# Fitting a nanobody to a hydrophobic site with acidic neighbours

How can a binder cover exposed hydrophobic side chains while accommodating the carboxylates beside them, which are costly to strip of water? That is the problem at this site on an FeS cluster biogenesis domain-containing protein from Lactobacillaceae. All structures and binding effects here are computed predictions, not measurements.

Target sequence: MKIEVTEQAQAKLEKYVEADKKILLDLDDGFGRYSDEGTCALLTKFRILVLDEGADLSDYSVHLESPIGTIYFKDSAKAFLDDGMSLKVDPKTQLLVFSNTKEIIDKSVNIIDAK

Starting nanobody: QVQLVESGGGLVQAGGSLRLSCAASGRIFRILVMGWYRQAPGKQRELVAAINLADETKYGDFVKGRFTISRGNAKNTVYLQMNSLSVEDTAVYYCAAVAFEPDSDGDIYSISDPYWGQGTQVTVSS

In silico complex, binder last:
């Protein structure tokens, strides 16, 4: 399964690719091993989660092919997948935008480097 | 844009059981997370149980083993089965949900802030 990543979006992620970090397109819904469990349980948001190369990815079995390599996708968010997904940069805000063929899913995807 | 309606609260004797229901309606493309919070007088609102799109569940520490959250067949409904109730469970129980919904233009969908119901009272008598 593939995801388009525009050149501007690639530029925001290339330092992590060069460092062999794992890049996750993550729905943080308060569930799972990397969720922020210390805050409100119902805050829900897409993010790019950047993890060290040895991180446990067992909840991220969907692998998206991209120009920058594999982007790992959270299994619990499969309902958002289709054949025309993209990561782009909003020219006004400079934030990442996640879309599929039907809709813009999240206009303000932050990059979270969890080290 | 989303309304949450709780039902099933009431008076129950200690050791008894109660089943709460919550139904979501409105301009909803998909409910992503639903759950229950409670608030007793003089206390802060606290998580009771939540369930996500993949049917993963989580519970507040005080609940462990006594309550079970489940999702209805329609996906916009959740239930809370409350067993072995004690006086400390007396509170207003609020349904909460996060939805994926259209914005005001209708062209862009987004993940909402949490919606809250008006609450249903649960009173456990000794």

Numbering runs sequentially along each chain, not by an antibody scheme. Each variant edits the best design so far.

## CDR1 and CDR2 at the target's phenylalanines

Leu32Arg, in CDR1, is predicted to weaken binding greatly. The leucine rests against target Phe80, and with arginine no reliable complex emerges. Burying a charge in this hydrophobic contact is probably too costly.

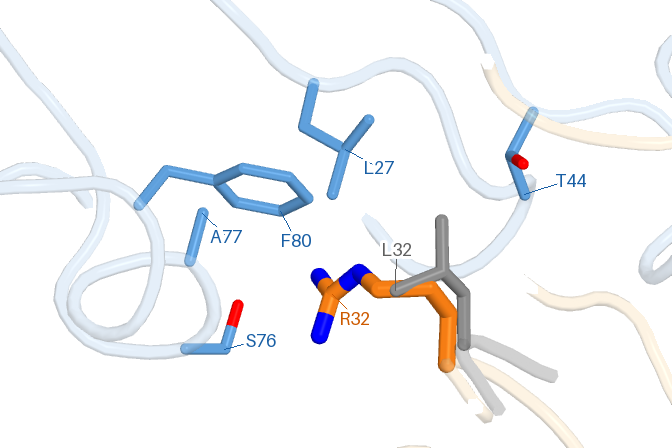
Leu32Arg near target Thr44 and Phe80, with the old side chain gray, the new one orange and target residues blue. In every panel, a dashed line is a polar contact in that particular model; only those that persist from model to model count as bonds in the text.

Asn52Leu in CDR2 with Pro114Ile in CDR3 comes out far behind in the prediction. Asn52 hydrogen-bonds to target Asp29 and touches target Phe31, while Pro114 meets target Leu42. Leucine cannot supply that hydrogen bond, but the variant has no dependable binding geometry, and either edit could be responsible.

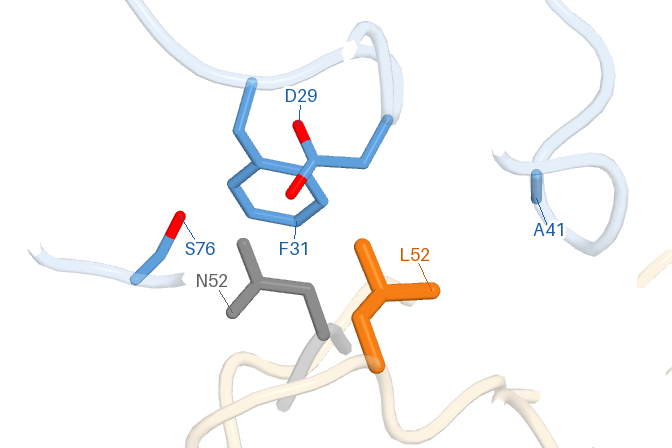
Asn52Leu beside target Asp29 and Phe31.

Asn52Arg alone is far less likely to bind, by the model. Arginine could in principle pair with target Asp29, yet no convincing complex forms. The position seems to suit a short polar side chain.

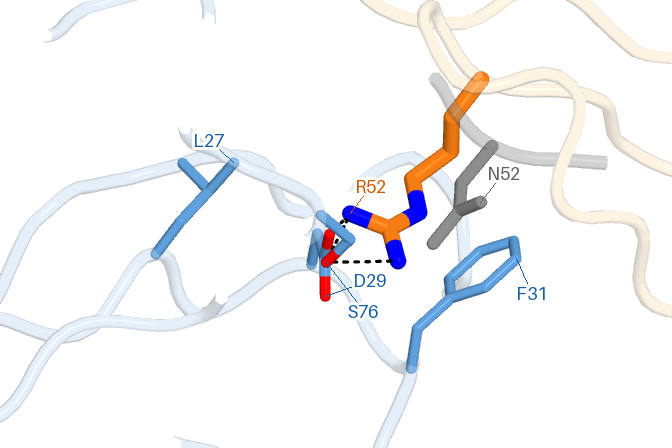
Asn52Arg among target Asp29, Phe31 and Ser76.

## The hydrophobic centre and its polar border

Glu56Ala in CDR2 with Phe100Tyr in CDR3 leaves predicted binding about the same. Ala56 still touches target Phe31. Tyr100 keeps the ring's contacts with target Phe80, Glu103 and Ile105, adding hydrogen bonds to Glu103 and the target's Ile104 backbone. These may merely replace bonds to water, and neither edit is kept.

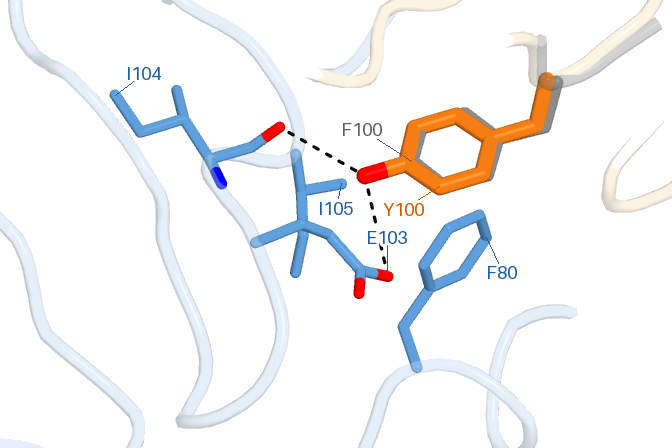
Phe100Tyr with target Phe80, Glu103, Ile104 and Ile105.

Val33Ile, in CDR1, comes out level in the prediction and is not adopted. The side chain stays against target Phe31 but trades target Leu42 for Asp29, while binder Trp116 picks up Leu42. The packing appears to shift without improving.

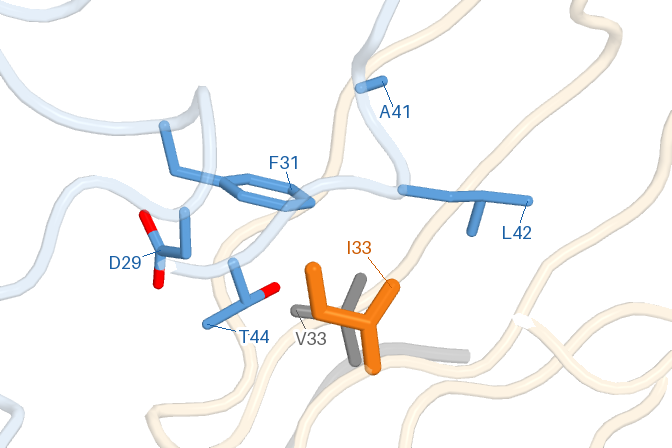
Val33Ile near target Asp29, Phe31 and Leu42.

The variant combining Val33Glu with Ala96Asp in CDR3 is expected to be a much weaker binder. Val33 lies against target Phe31 and Leu42, and Ala96 grazes the latter. The edited binder cannot be placed confidently, plausibly because it brings carboxylates to a hydrophobic patch near target Asp29.

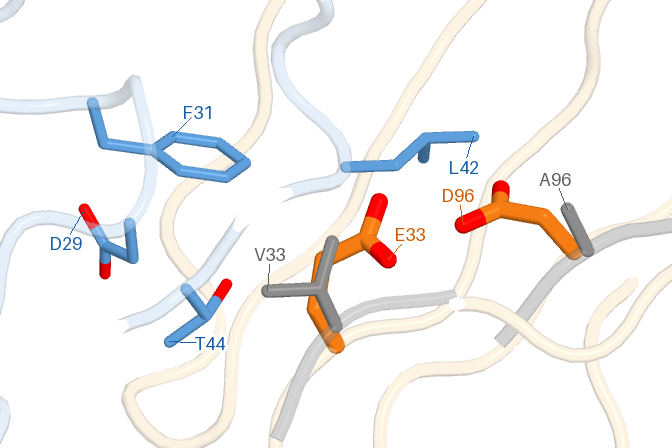
Val33Glu and Ala96Asp with target Asp29, Phe31 and Leu42.

## The target's helix and adjoining loops

Arg30Tyr in CDR1 with Ala54Gly in CDR2 is predicted to strengthen binding. Arg30 hardly reaches target Ala79, whereas Tyr30 hydrogen-bonds to its backbone and lies against both it and target Phe80. Gly54 largely withdraws from target Ser76, which gains a hydrogen bond to binder Glu56. The tyrosine's fit against the helix is an attractive explanation, though glycine may contribute. Both edits carry forward.

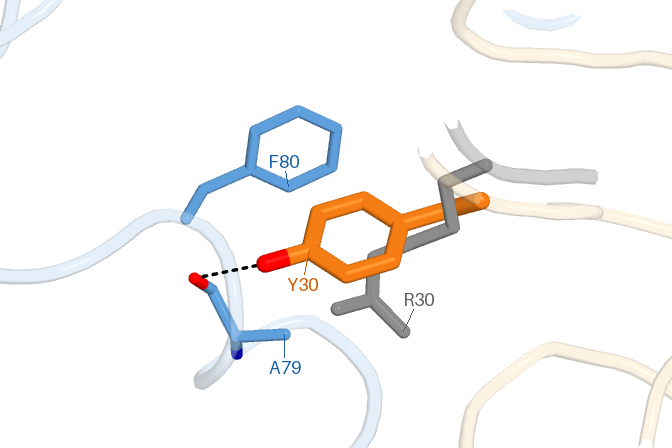
Arg30Tyr beside target Ala79 and Phe80.

With Glu56Val and Lys58Trp, both in CDR2, the nanobody falls far behind in the prediction. Valine removes a negative charge near target Asp29 but cannot hydrogen-bond to target Ser76. Tryptophan replaces a lysine that bonds to the target's Gly30 backbone and lies along Gly30 and Phe31. No trustworthy complex results, perhaps because of lost polar contacts or added bulk.

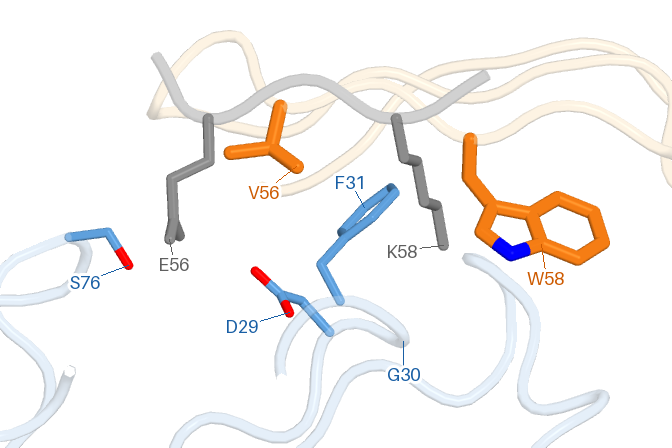
Lys58Trp and Glu56Val near target Asp29, Gly30, Phe31 and Ser76.

Leu53Ser in CDR2 with Phe100Ser makes the design much less likely to bind, by the model. Ser53 hydrogen-bonds to the backbone of target Ser76, and Ser100 to target Glu103. However, the ring's packing on target Phe80 disappears, as does binder Tyr30's hydrogen bond. New polar contacts apparently cannot repay these losses.

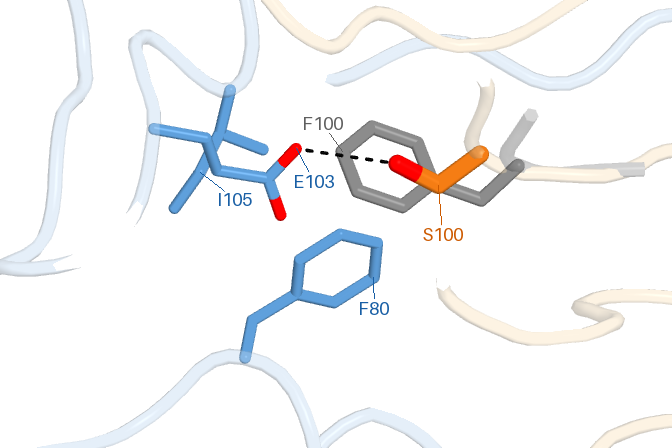
Phe100Ser with target Phe80, Glu103 and Ile105.

## CDR3 and the margins of the interface

Ala99Val, in CDR3, comes out ahead in the prediction and joins the best design so far. Neither residue makes lasting contact with the target, and binder Glu56 loses its bond to target Ser76. The contacts do not explain the gain; valine may steady the loop.

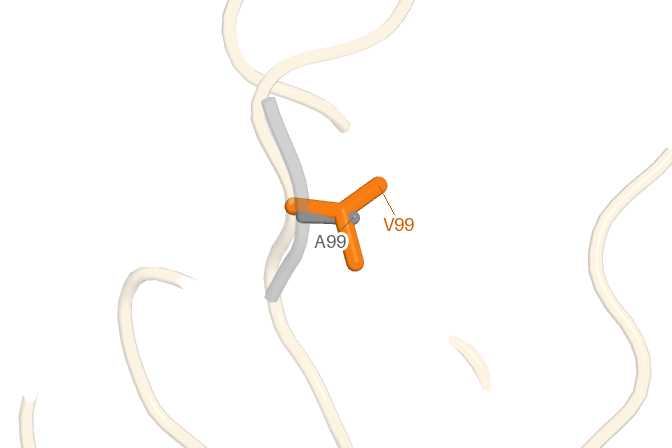
Ala99Val, with no target residue close enough to draw.

Next door, Val98Phe is predicted to weaken binding. The ring keeps valine's contacts with target Leu42 and Thr44 and adds Leu43. Other contacts appear, including a hydrogen bond from binder Tyr37 to the target's Ala41 backbone, but binder Pro114 leaves Leu42. The extra bulk may disturb a good fit, so more contacts need not help.

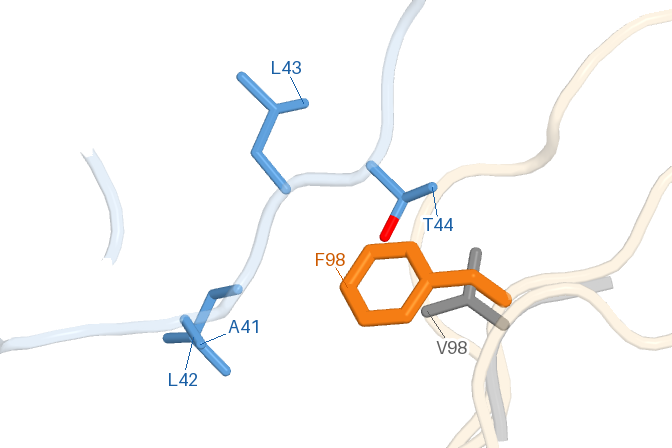
Val98Phe beside target Ala41, Leu42, Leu43 and Thr44.

Phe29Leu in CDR1 with Thr57Ile in CDR2 is expected to give a stronger binder, and both edits are kept. Position 29 gives up a faint contact with target Glu103, while position 57 only brushes target Phe31 before and after. These contacts explain neither the gain nor which edit supplies it.

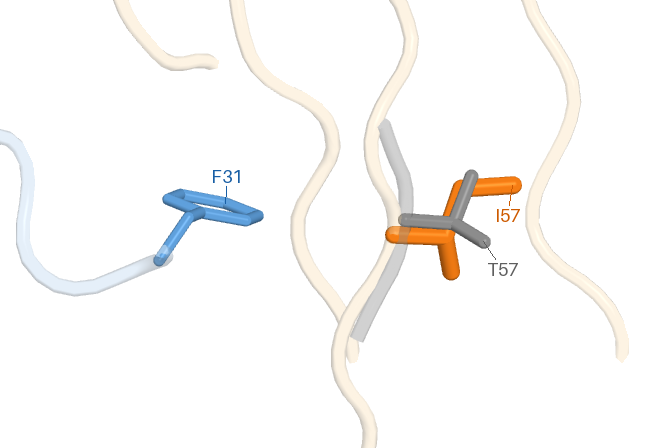
Thr57Ile near target Phe31.

## CDR3 across the target's strands

Phe100Val with Tyr109His, both in CDR3, is predicted to weaken binding sharply. Val100 retains target Phe80 but no longer reaches target Glu103 or Ile105. His109 only skims Glu103, where tyrosine packs, and binder Ile111 loses target Thr44. The smaller side chains seem to leave the strands poorly covered.

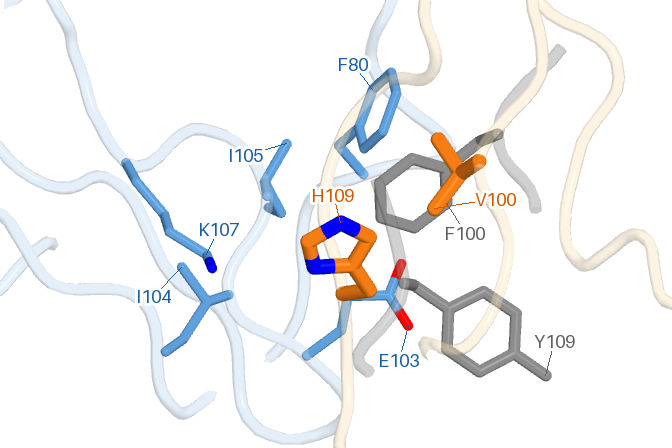
Phe100Val and Tyr109His with target Phe80, Glu103, Ile104 and Ile105.

Pairing Val33Thr with Phe100Val also lands far behind in the prediction. Thr33 exchanges packing on target Phe31 for a hydrogen bond to target Thr44, and Val100 again holds only target Phe80. Binder Tyr30 loses its hydrogen bond, and binder Ile111 its contact with Thr44. The shared edit casts suspicion on Phe100Val without isolating it.

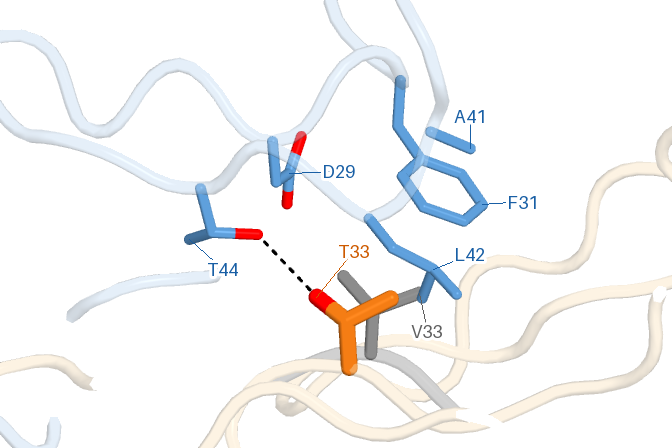
Val33Thr near target Phe31, Leu42 and Thr44.

A variant carrying Phe100Tyr and Pro114Val is expected to be a far weaker binder. Tyr100 hydrogen-bonds to target Glu103 but loses target Ile105, while Val114 touches target Leu43 as well as Leu42. Because the earlier pair containing Phe100Tyr is neutral, losing proline's constraint on the loop is a plausible cause, though the backgrounds differ.

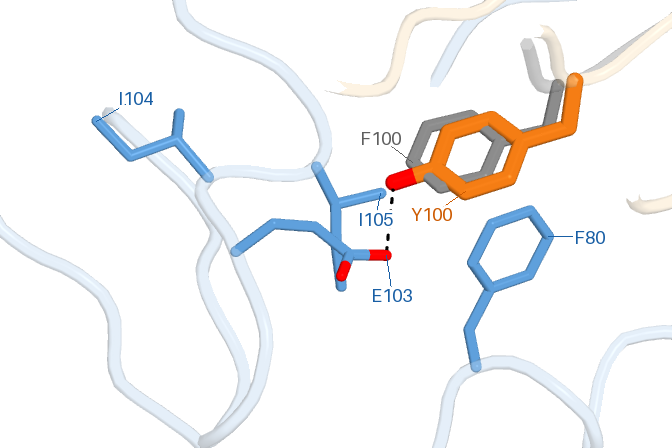
Phe100Tyr beside target Phe80, Glu103 and Ile105.

## The whole interface

The best design overall carries Phe29Leu, Arg30Tyr, Ala54Gly, Thr57Ile and Ala99Val. It comes out far ahead of the start in the prediction, with a confidently modelled interface.

Final sequence: QVQLVESGGGLVQAGGSLRLSCAASGRILYILVMGWYRQAPGKQRELVAAINLGDEIKYGDFVKGRFTISRGNAKNTVYLQMNSLSVEDTAVYYCAAVVFEPDSDGDIYSISDPYWGQGTQVTVSS

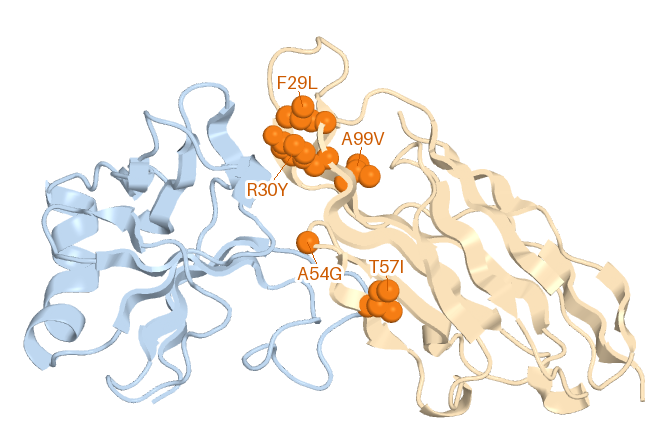
The final complex, with the target pale blue, the binder pale orange and side chains that differ from the start as orange spheres.

The predictions favor aromatic rings at binder positions 30 and 100 and leucine at 32, all gathered around target Phe80. Binder Tyr109 and Ile111 cover the target's strands, while compact, nonpolar Val33, Val98 and Pro114 meet target Phe31 or Leu42, supported by framework Tyr37 and Trp116. Polar anchors belong at binder Asn52 and Lys58, facing target Asp29 and the Gly30 backbone. Val99 and the Leu29 and Ile57 pair are favored in the binder despite little direct contact.

The predictions disfavor charge at binder positions 32 and 33, longer side chains at 52, an aromatic ring at 98, and losing the ring at 100 or the proline at 114, although several of these lessons rest on paired edits. They also argue against trading hydrophobic packing for extra hydrogen bonds.